Scientist: The target is a bacterial CopY family transcriptional regulator: MSSKYLSKREQQIMEVVYRLGEVTALQVTEALPGNATNSTVRTLLRILEEKGQLTHKTVDGKFVYQAAHAPDREGKSALGKVVDTFFKGSVSQTVAALLDDQDQLNPDEIAELERLIAKAKQEGR

The starting binder is this nanobody: QVQLQESGGGLVQAGGSLRLSCAASGSFSSSDDMGWYRQAPGKQRELVAVINDEDAAYADSVKGRFTISRDNAKNTVYLQMDSLRPEDTAVYYCNAVDWDDGVSEYWGQGTQVTVSS

Here is the predicted structure of the unmutated complex.
């Protein structure tokens, strides 16, 4: 049913949809880099829906698209590939790299990371 | 209001070719989307190909074998189907989407394509 991979342009569209949530074809067109046209975006949105990546509904006479799967599922798959490819499957090395970039984390995020680690220890992970 | 009339279906042996046509009547813009869907017995209707004034796109199952094209002067879309396989057997439906005055979607009555092994 769903494709194992997306073309480069299809992936760019999915990134826009994940960022914006619910989008029309025009909103996607305006958010894409380069010279993509609304007509091209419309064909790709229909293909992405056929691939099981998007759904749509009609709001005020326009198609509004959204991701068929939660962003965290797709994010988990991508993150797993990064961990495996660049950090030899090591979660601790991956976390260490993220913590070295302190501009990426605020205090609320650090507190949530501590909570998640404590929860994992309690569950025996 | 748009009416769609398909033609070109039939029986063909595996490896053969067919060309489907869909003529649209009424007010029809070159910016409107046209496409082909298919539905095999007991299955959900699935997209085969879609085209508009700037681009065309295909389902993975038909890439390299099927070609969609459009003649805007005749308001007609074509589906050239080459290297046909028994799994291409289905009713093929023409589809049009008019985006300009709110979304209106139109369907043809369908044409049967049967590919024998």
């Amino acid at each position: 049913m769903s494709s194992k991979y997306l073309s480069k342009r299809e992936q760019q569209i999915m990134e826009v949809v994940y960022r914006l949530g619910e989008v029309t074809a025009l909103q996607v067109t305006e958010a894409l880099p380069g010279n993509a046209t609304n007509s091209t975006v419309r064909t790709l949105l229909r293909i992405l829906e056929e691939k099981g990546q998007l759904t749509h509904k009609t709001v005020d006479g326009k198609f509004v698209y959204q991701a068929a799967h939660a962003p965290d599922r797709e994010g988990k798959s991508a993150l797993g590939k990064v961990v495996d490819t660049f950090f030899k499957g090591s979660v601790s090395q991956t976390v260490a790299a993220l913590l070295d970039d302190q501009d990426q984390l605020n205090p609320d995020e650090i507190a949530e990371l501590e909570r998640l680690i404590a929860k994992a220890k309690q569950e025996g992970r | 209001q748009v009416q769609l009339q398909e033609s070109g279906g039939g029986l063909v042996q595996a490896g053969g070719s067919l060309r489907l046509s869909c003529a649209a009547s009424g007010s029809f813009s070159s910016s409107d989307d046209m496409g082909w869907y298919r539905q095999a017995p007991g299955k959900q209707r699935e997209l085969v190909a879609v085209i508009n004034d700037e681009d065309a796109a295909y389902a993975d199952s038909v890439k390299g074998r099927f070609t969609i094209s459009r003649d805007n002067a005749k308001n007609t879309v074509y589906l050239q189907m080459d290297s046909l396989r028994p799994e291409d057997t289905a009713v093929y439906y023409c589809n049009a989407v008019d985006w300009d005055d709110g979304v209106s979607e139109y369907w043809g009555q369908g044409t049967q394509v049967t590919v024998s092994s």

Where do they meet?

Colleague: The structures, and the verdicts on binding drawn from them, are all computed rather than measured. Numbering runs sequentially along each chain, without an antibody scheme. The nanobody covers a target helix bearing Ser39, Arg42, Thr43, Arg46 and Ile47. Its Asp33 forms salt bridges with both arginines, while CDR2 and framework residues lie along the helix. CDR3 reaches the neighboring target residues Gly61, Lys62 and Phe63.

Scientist: What happens with alanine in place of Asn52 and glutamine in place of Asp55 in CDR2, plus asparagine in place of Asp98 in CDR3?

Colleague: The calculation favors this mutant, which becomes the baseline. Ala52 still touches target Ser39 but gives up a hydrogen bond to its backbone. Gln55 rests against target Ser39 and Thr40, where aspartate hardly reached the helix, and position 98 makes no lasting contact. Binder Asp53 trades its hydrogen bond to Ser39 for a salt bridge with target Arg42, while binder Glu54 loses its bond to target Thr37. No single mutation can take the credit.

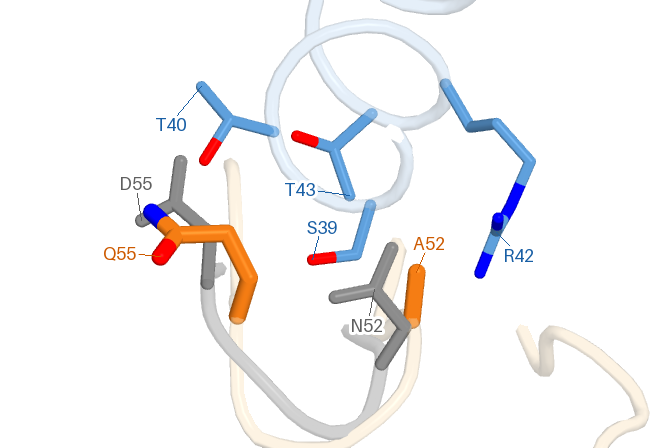
Alanine in place of Asn52 and glutamine in place of Asp55, with old side chains gray, new ones orange, and target Ser39, Thr40, Arg42 and Thr43 blue. Dashes in these pictures mark polar contacts in a single prediction; the discussion ignores those that don't recur across predictions.

Scientist: And tyrosine in place of Asp101, in CDR3?

Colleague: It is disfavored. Neither side chain touches the target consistently, so the contacts offer no explanation.

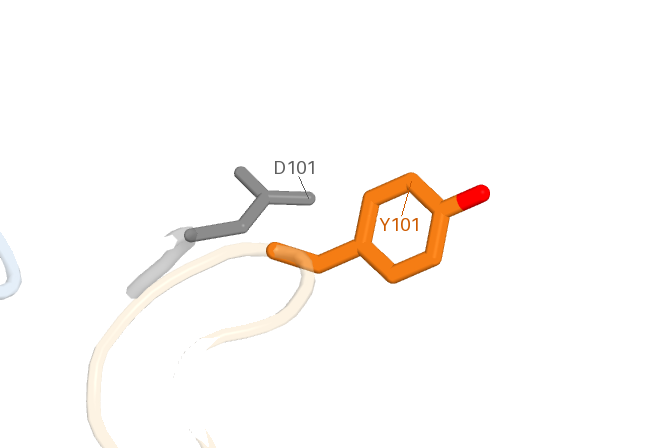
Tyrosine in place of Asp101, with no target residue near enough to draw.

Scientist: How about glutamate in place of Asp33, in CDR1?

Colleague: The calculation strongly disfavors it. In the baseline, Asp33 lies against target Arg42 and pairs with its charge, whereas the mutant cannot be placed reliably. Glutamate keeps the charge but adds a methylene, suggesting that reach matters here.

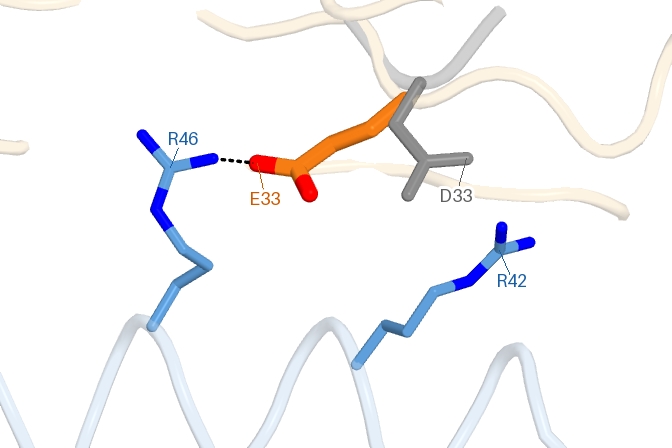
Glutamate in place of Asp33, with target Arg42 and Arg46.

Scientist: Next door, what does phenylalanine in place of Asp32 do?

Colleague: It is strongly favored and joins the baseline. Neither residue has a steady target contact. A backbone hydrogen bond appears between binder Gly102 and target Gly61, so the effect may be indirect, though the contacts do not show how.

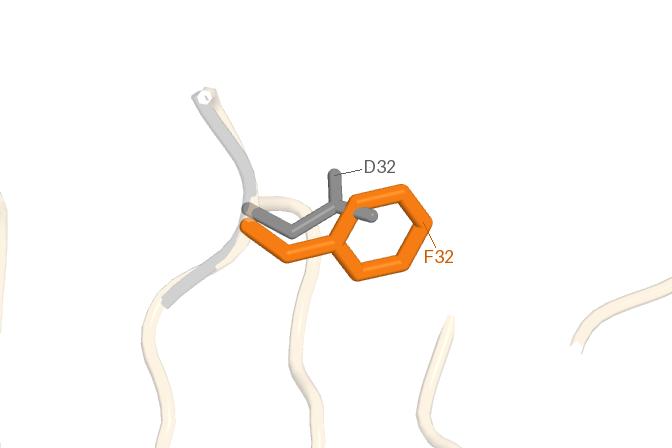
Phenylalanine in place of Asp32, with no target residue within drawing range.

Scientist: Suppose we combine asparagine in place of Ala52, glycine in place of Tyr58 and aspartate in place of Trp99?

Colleague: That combination is strongly disfavored. Trp99, in CDR3, nestles among target Ala25, Arg42, Leu45, Arg46, Phe63 and Tyr65, while aspartate only grazes Arg42. In CDR2, Asn52 gains hydrogen bonds to target Ser39 and Thr43, Asp53 loses its salt bridge, and position 58 stays marginal. Losing the large ring plausibly hurts, but the three effects cannot be separated.

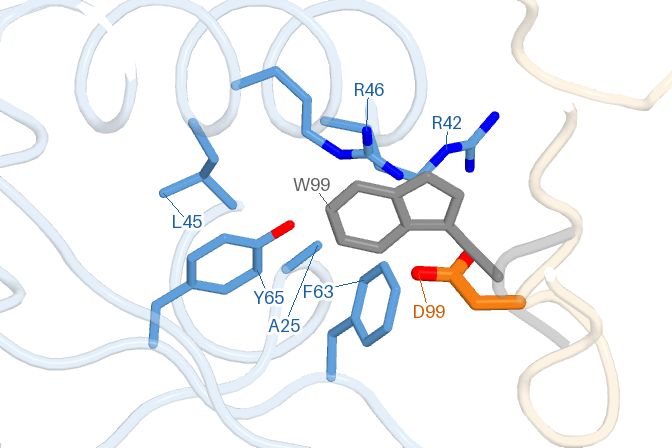
Aspartate in place of Trp99, with target Ala25, Arg42, Leu45, Arg46, Phe63 and Tyr65.

Scientist: What about glutamate in place of Trp99, alone?

Colleague: The calculation has no clear preference, so tryptophan stays. Glutamate gives up most of the ring's contacts but still lies against target Phe63 and hydrogen bonds to its backbone, which may compensate. Elsewhere, binder Val103 gains contact with target Thr58, while binder Asn95 and Gly102 lose their hydrogen bonds.

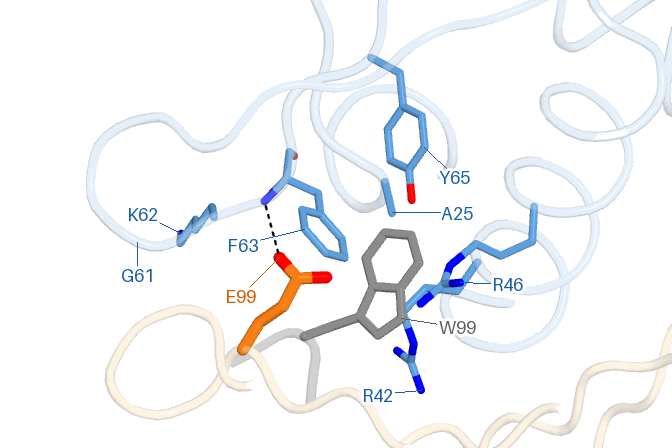
Glutamate in place of Trp99, with target residues including Arg42, Phe63 and Tyr65.

Scientist: And aspartate in place of Asn95, at the base of CDR3?

Colleague: This one is disfavored. The hydrogen bond to target Arg46 becomes a salt bridge, and binder Gly102 loses its backbone bond to target Gly61. Perhaps the new charge pair does not repay the cost of stripping water from a carboxylate.

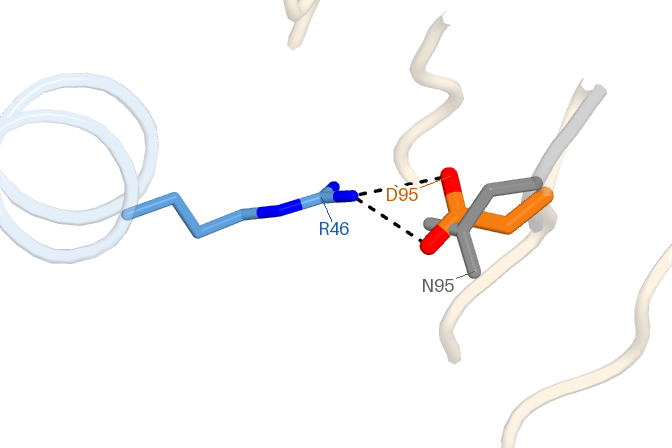
Aspartate in place of Asn95, beside target Arg46.

Scientist: How does leucine in place of Ala59, in CDR2, fare?

Colleague: It is neither favored nor disfavored, and alanine remains. Alanine just brushes target Ile47, and leucine only brushes Ile47 and Glu50, so the extra bulk seems to find little to hold.

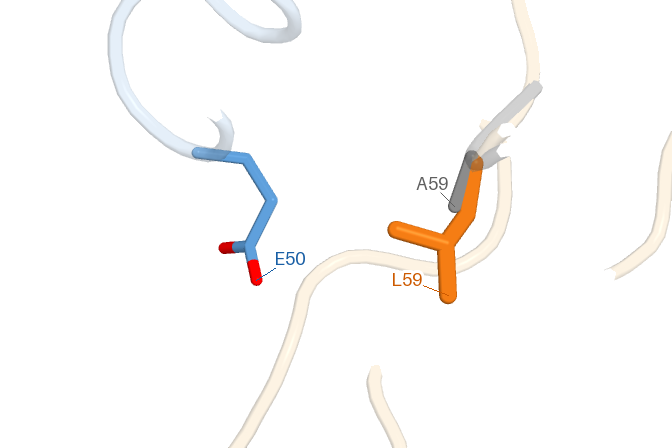
Leucine in place of Ala59, near target Glu50.

Scientist: What of leucine in place of Trp99?

Colleague: It is strongly disfavored. Of tryptophan's target partners, leucine keeps only Arg42. Binder Val103 also loses its backbone bond to target Gly61 and its contacts with Lys62 and Phe63. Hydrophobicity alone apparently cannot hold CDR3 against that strand.

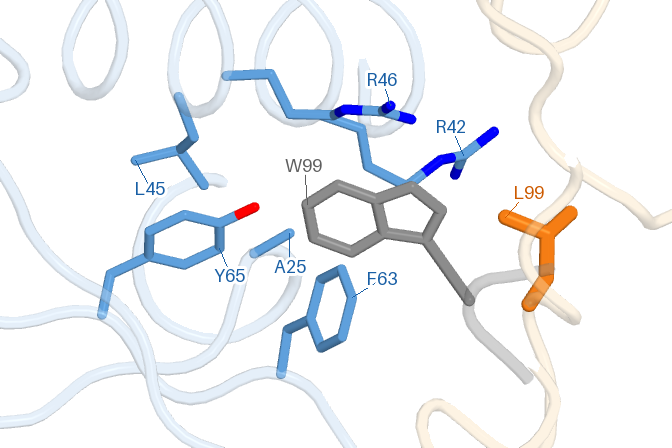
Leucine in place of Trp99, with target Ala25, Arg42, Leu45, Arg46, Phe63 and Tyr65.

Scientist: Further along CDR3, what about glutamate in place of Gly102?

Colleague: The calculation favors it, and it is carried forward. Glycine's backbone bond to target Gly61 gives way to a glancing touch, so the contacts do not account for the gain.

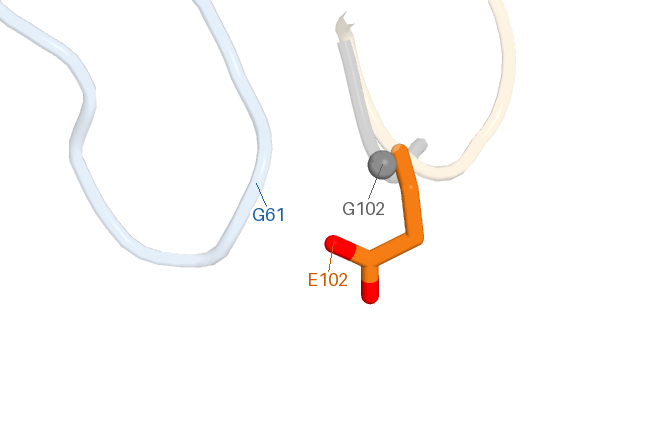
Glutamate in place of Gly102, near target Gly61.

Scientist: What comes of leucine in place of Asp33, histidine in place of Gln55 and arginine in place of Asn95?

Colleague: Together they are strongly disfavored, and no dependable arrangement emerges. In the baseline, these positions supply a salt bridge to target Arg42 and hydrogen bonds to target Thr40 and Arg46. Removing an acid and adding a positive charge near those arginines probably suits the site poorly, though the blame cannot be divided.

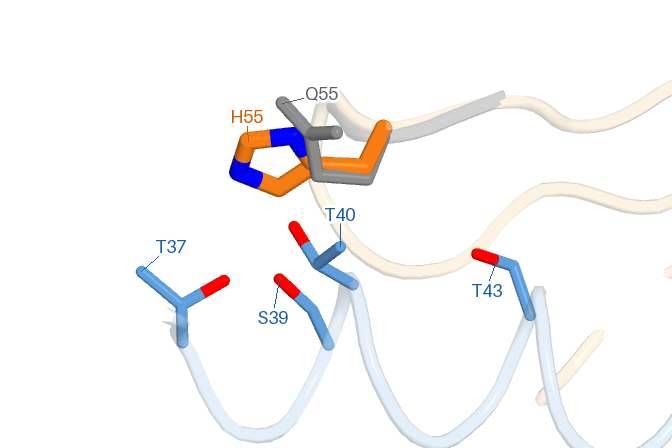
Histidine in place of Gln55, laid onto the baseline pose, with target Thr37, Ser39, Thr40 and Thr43.

Scientist: And tyrosine in place of Ala52?

Colleague: The calculation disfavors it by a wide margin. Alanine sits against target Ser39, but the mutant binder adopts a different pose, with tyrosine against target Arg9 and Ile47. The ring is probably too large for the original space.

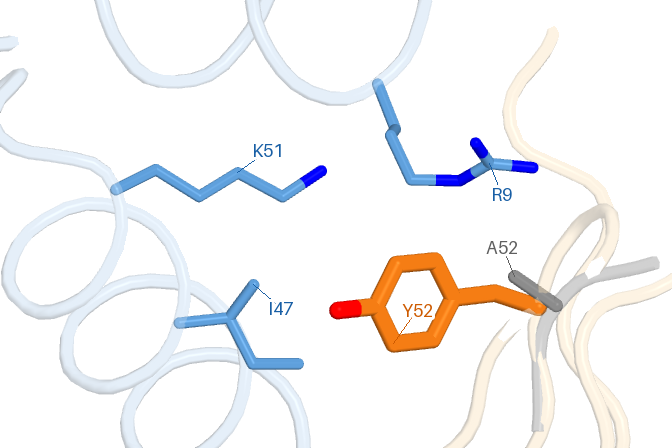
Tyrosine in place of Ala52, with the old binder laid onto the new pose beside target Arg9, Ile47 and Lys51.

Scientist: What does asparagine in place of Asp53 do?

Colleague: It comes out about level, so aspartate is kept. The salt bridge with target Arg42 and the packing against Ser39 give way to a hydrogen bond with Ser39. This particular charge therefore looks dispensable.

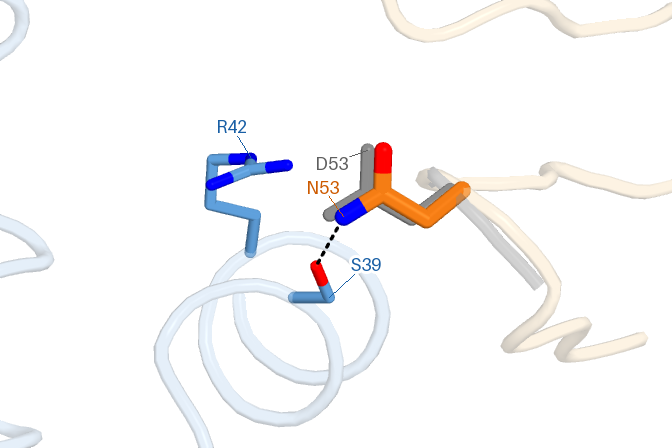
Asparagine in place of Asp53, with target Ser39 and Arg42.

Scientist: And the same exchange in CDR1, asparagine in place of Asp33?

Colleague: That is strongly disfavored, with no trustworthy placement of the binder. Asparagine is about the same size but cannot form the salt bridge with target Arg42. Taken with the glutamate mutant, this suggests that position 33 needs both a negative charge and a short side chain.

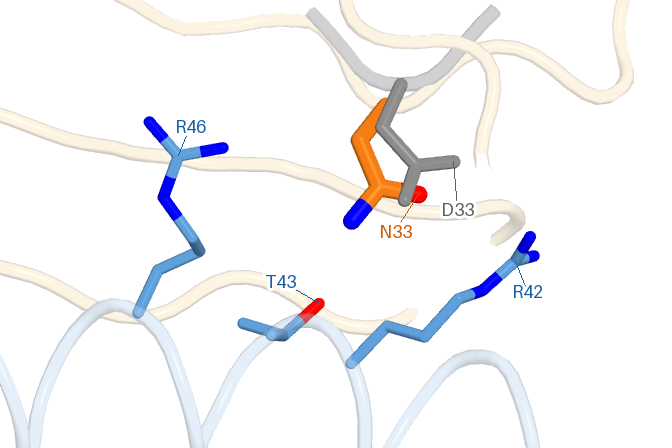
Asparagine in place of Asp33, with target Arg42, Thr43 and Arg46.

Scientist: How about isoleucine in place of Trp99?

Colleague: The calculation disfavors it, though less severely than leucine. Again, only the contact with target Arg42 survives. Tryptophan and glutamate both engage target Phe63, whereas leucine, isoleucine and aspartate do not, so reaching that residue may be what counts.

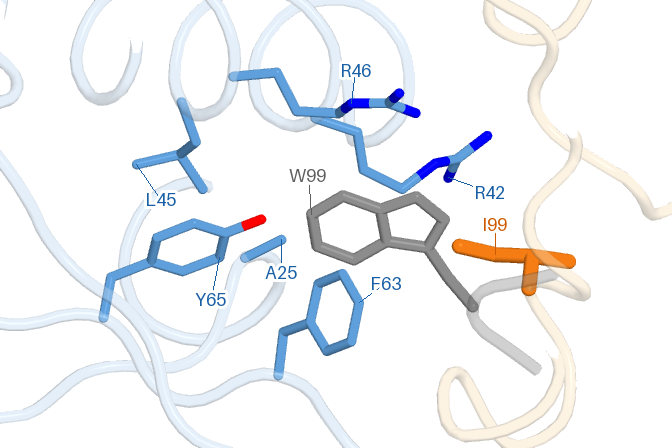
Isoleucine in place of Trp99, with target Ala25, Arg42, Leu45, Arg46, Phe63 and Tyr65.

Scientist: What about phenylalanine in place of Val50 and proline in place of Ala59 in CDR2, with serine in place of Asp101?

Colleague: This mutant is strongly disfavored. Phe50 touches target Thr43 and Arg46 as valine does, and the other two positions stay peripheral. However, binder Tyr37 and Asn95 lose their hydrogen bonds to Arg46, which now pairs with binder Glu105, and Trp99 loses touch with target Leu45. The larger ring may disturb Arg46, but no mutant isolates it.

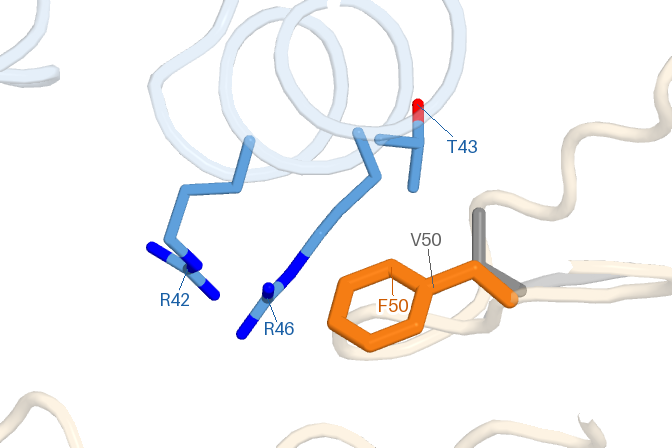
Phenylalanine in place of Val50, with target Arg42, Thr43 and Arg46.

Scientist: Which design is best overall?

Colleague: It carries Phe32, Ala52, Gln55, Asn98 and Glu102. The calculation strongly favors it over the start, and its interface is confidently predicted. Its sequence is: QVQLQESGGGLVQAGGSLRLSCAASGSFSSSFDMGWYRQAPGKQRELVAVIADEQAAYADSVKGRFTISRDNAKNTVYLQMDSLRPEDTAVYYCNAVNWDDEVSEYWGQGTQVTVSS

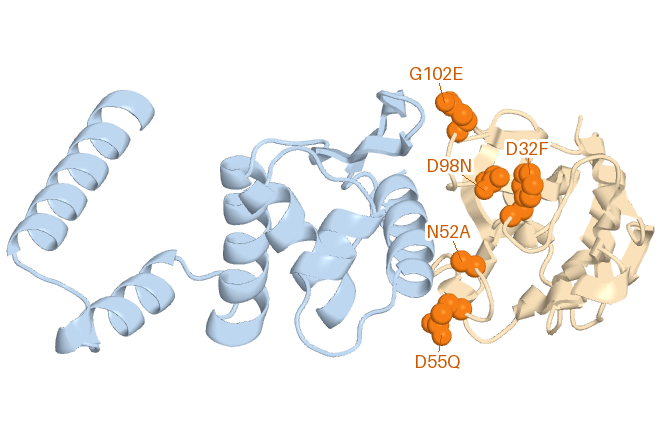
The whole final complex, with the target pale blue, the binder pale orange and side chains that differ from the start as orange spheres.

Scientist: So what does this target want from a binder?

Colleague: The predictions favor closely fitted partners for its Arg42 and Arg46. For Arg42, that means the short acid at binder position 33, while position 53 can be neutral. Arg46 takes neutral hydrogen bonds from binder Tyr37 and Asn95. Along the helix, the favored binder has a small residue at 52, glutamine at 55, and nonpolar contacts from Leu47, Val50 and Ala57, though their separate contributions are unresolved. In CDR3, position 99 does best reaching target Phe63, through tryptophan's broad ring or glutamate's hydrogen bond, with Val103 alongside. Phe32 and Glu102 are favored too, for reasons the contacts leave open.

The predictions argue against lengthening or neutralizing Asp33, charging position 95, or putting tyrosine at 52 or 101, leucine or isoleucine at 99, and possibly a bulky ring at 50.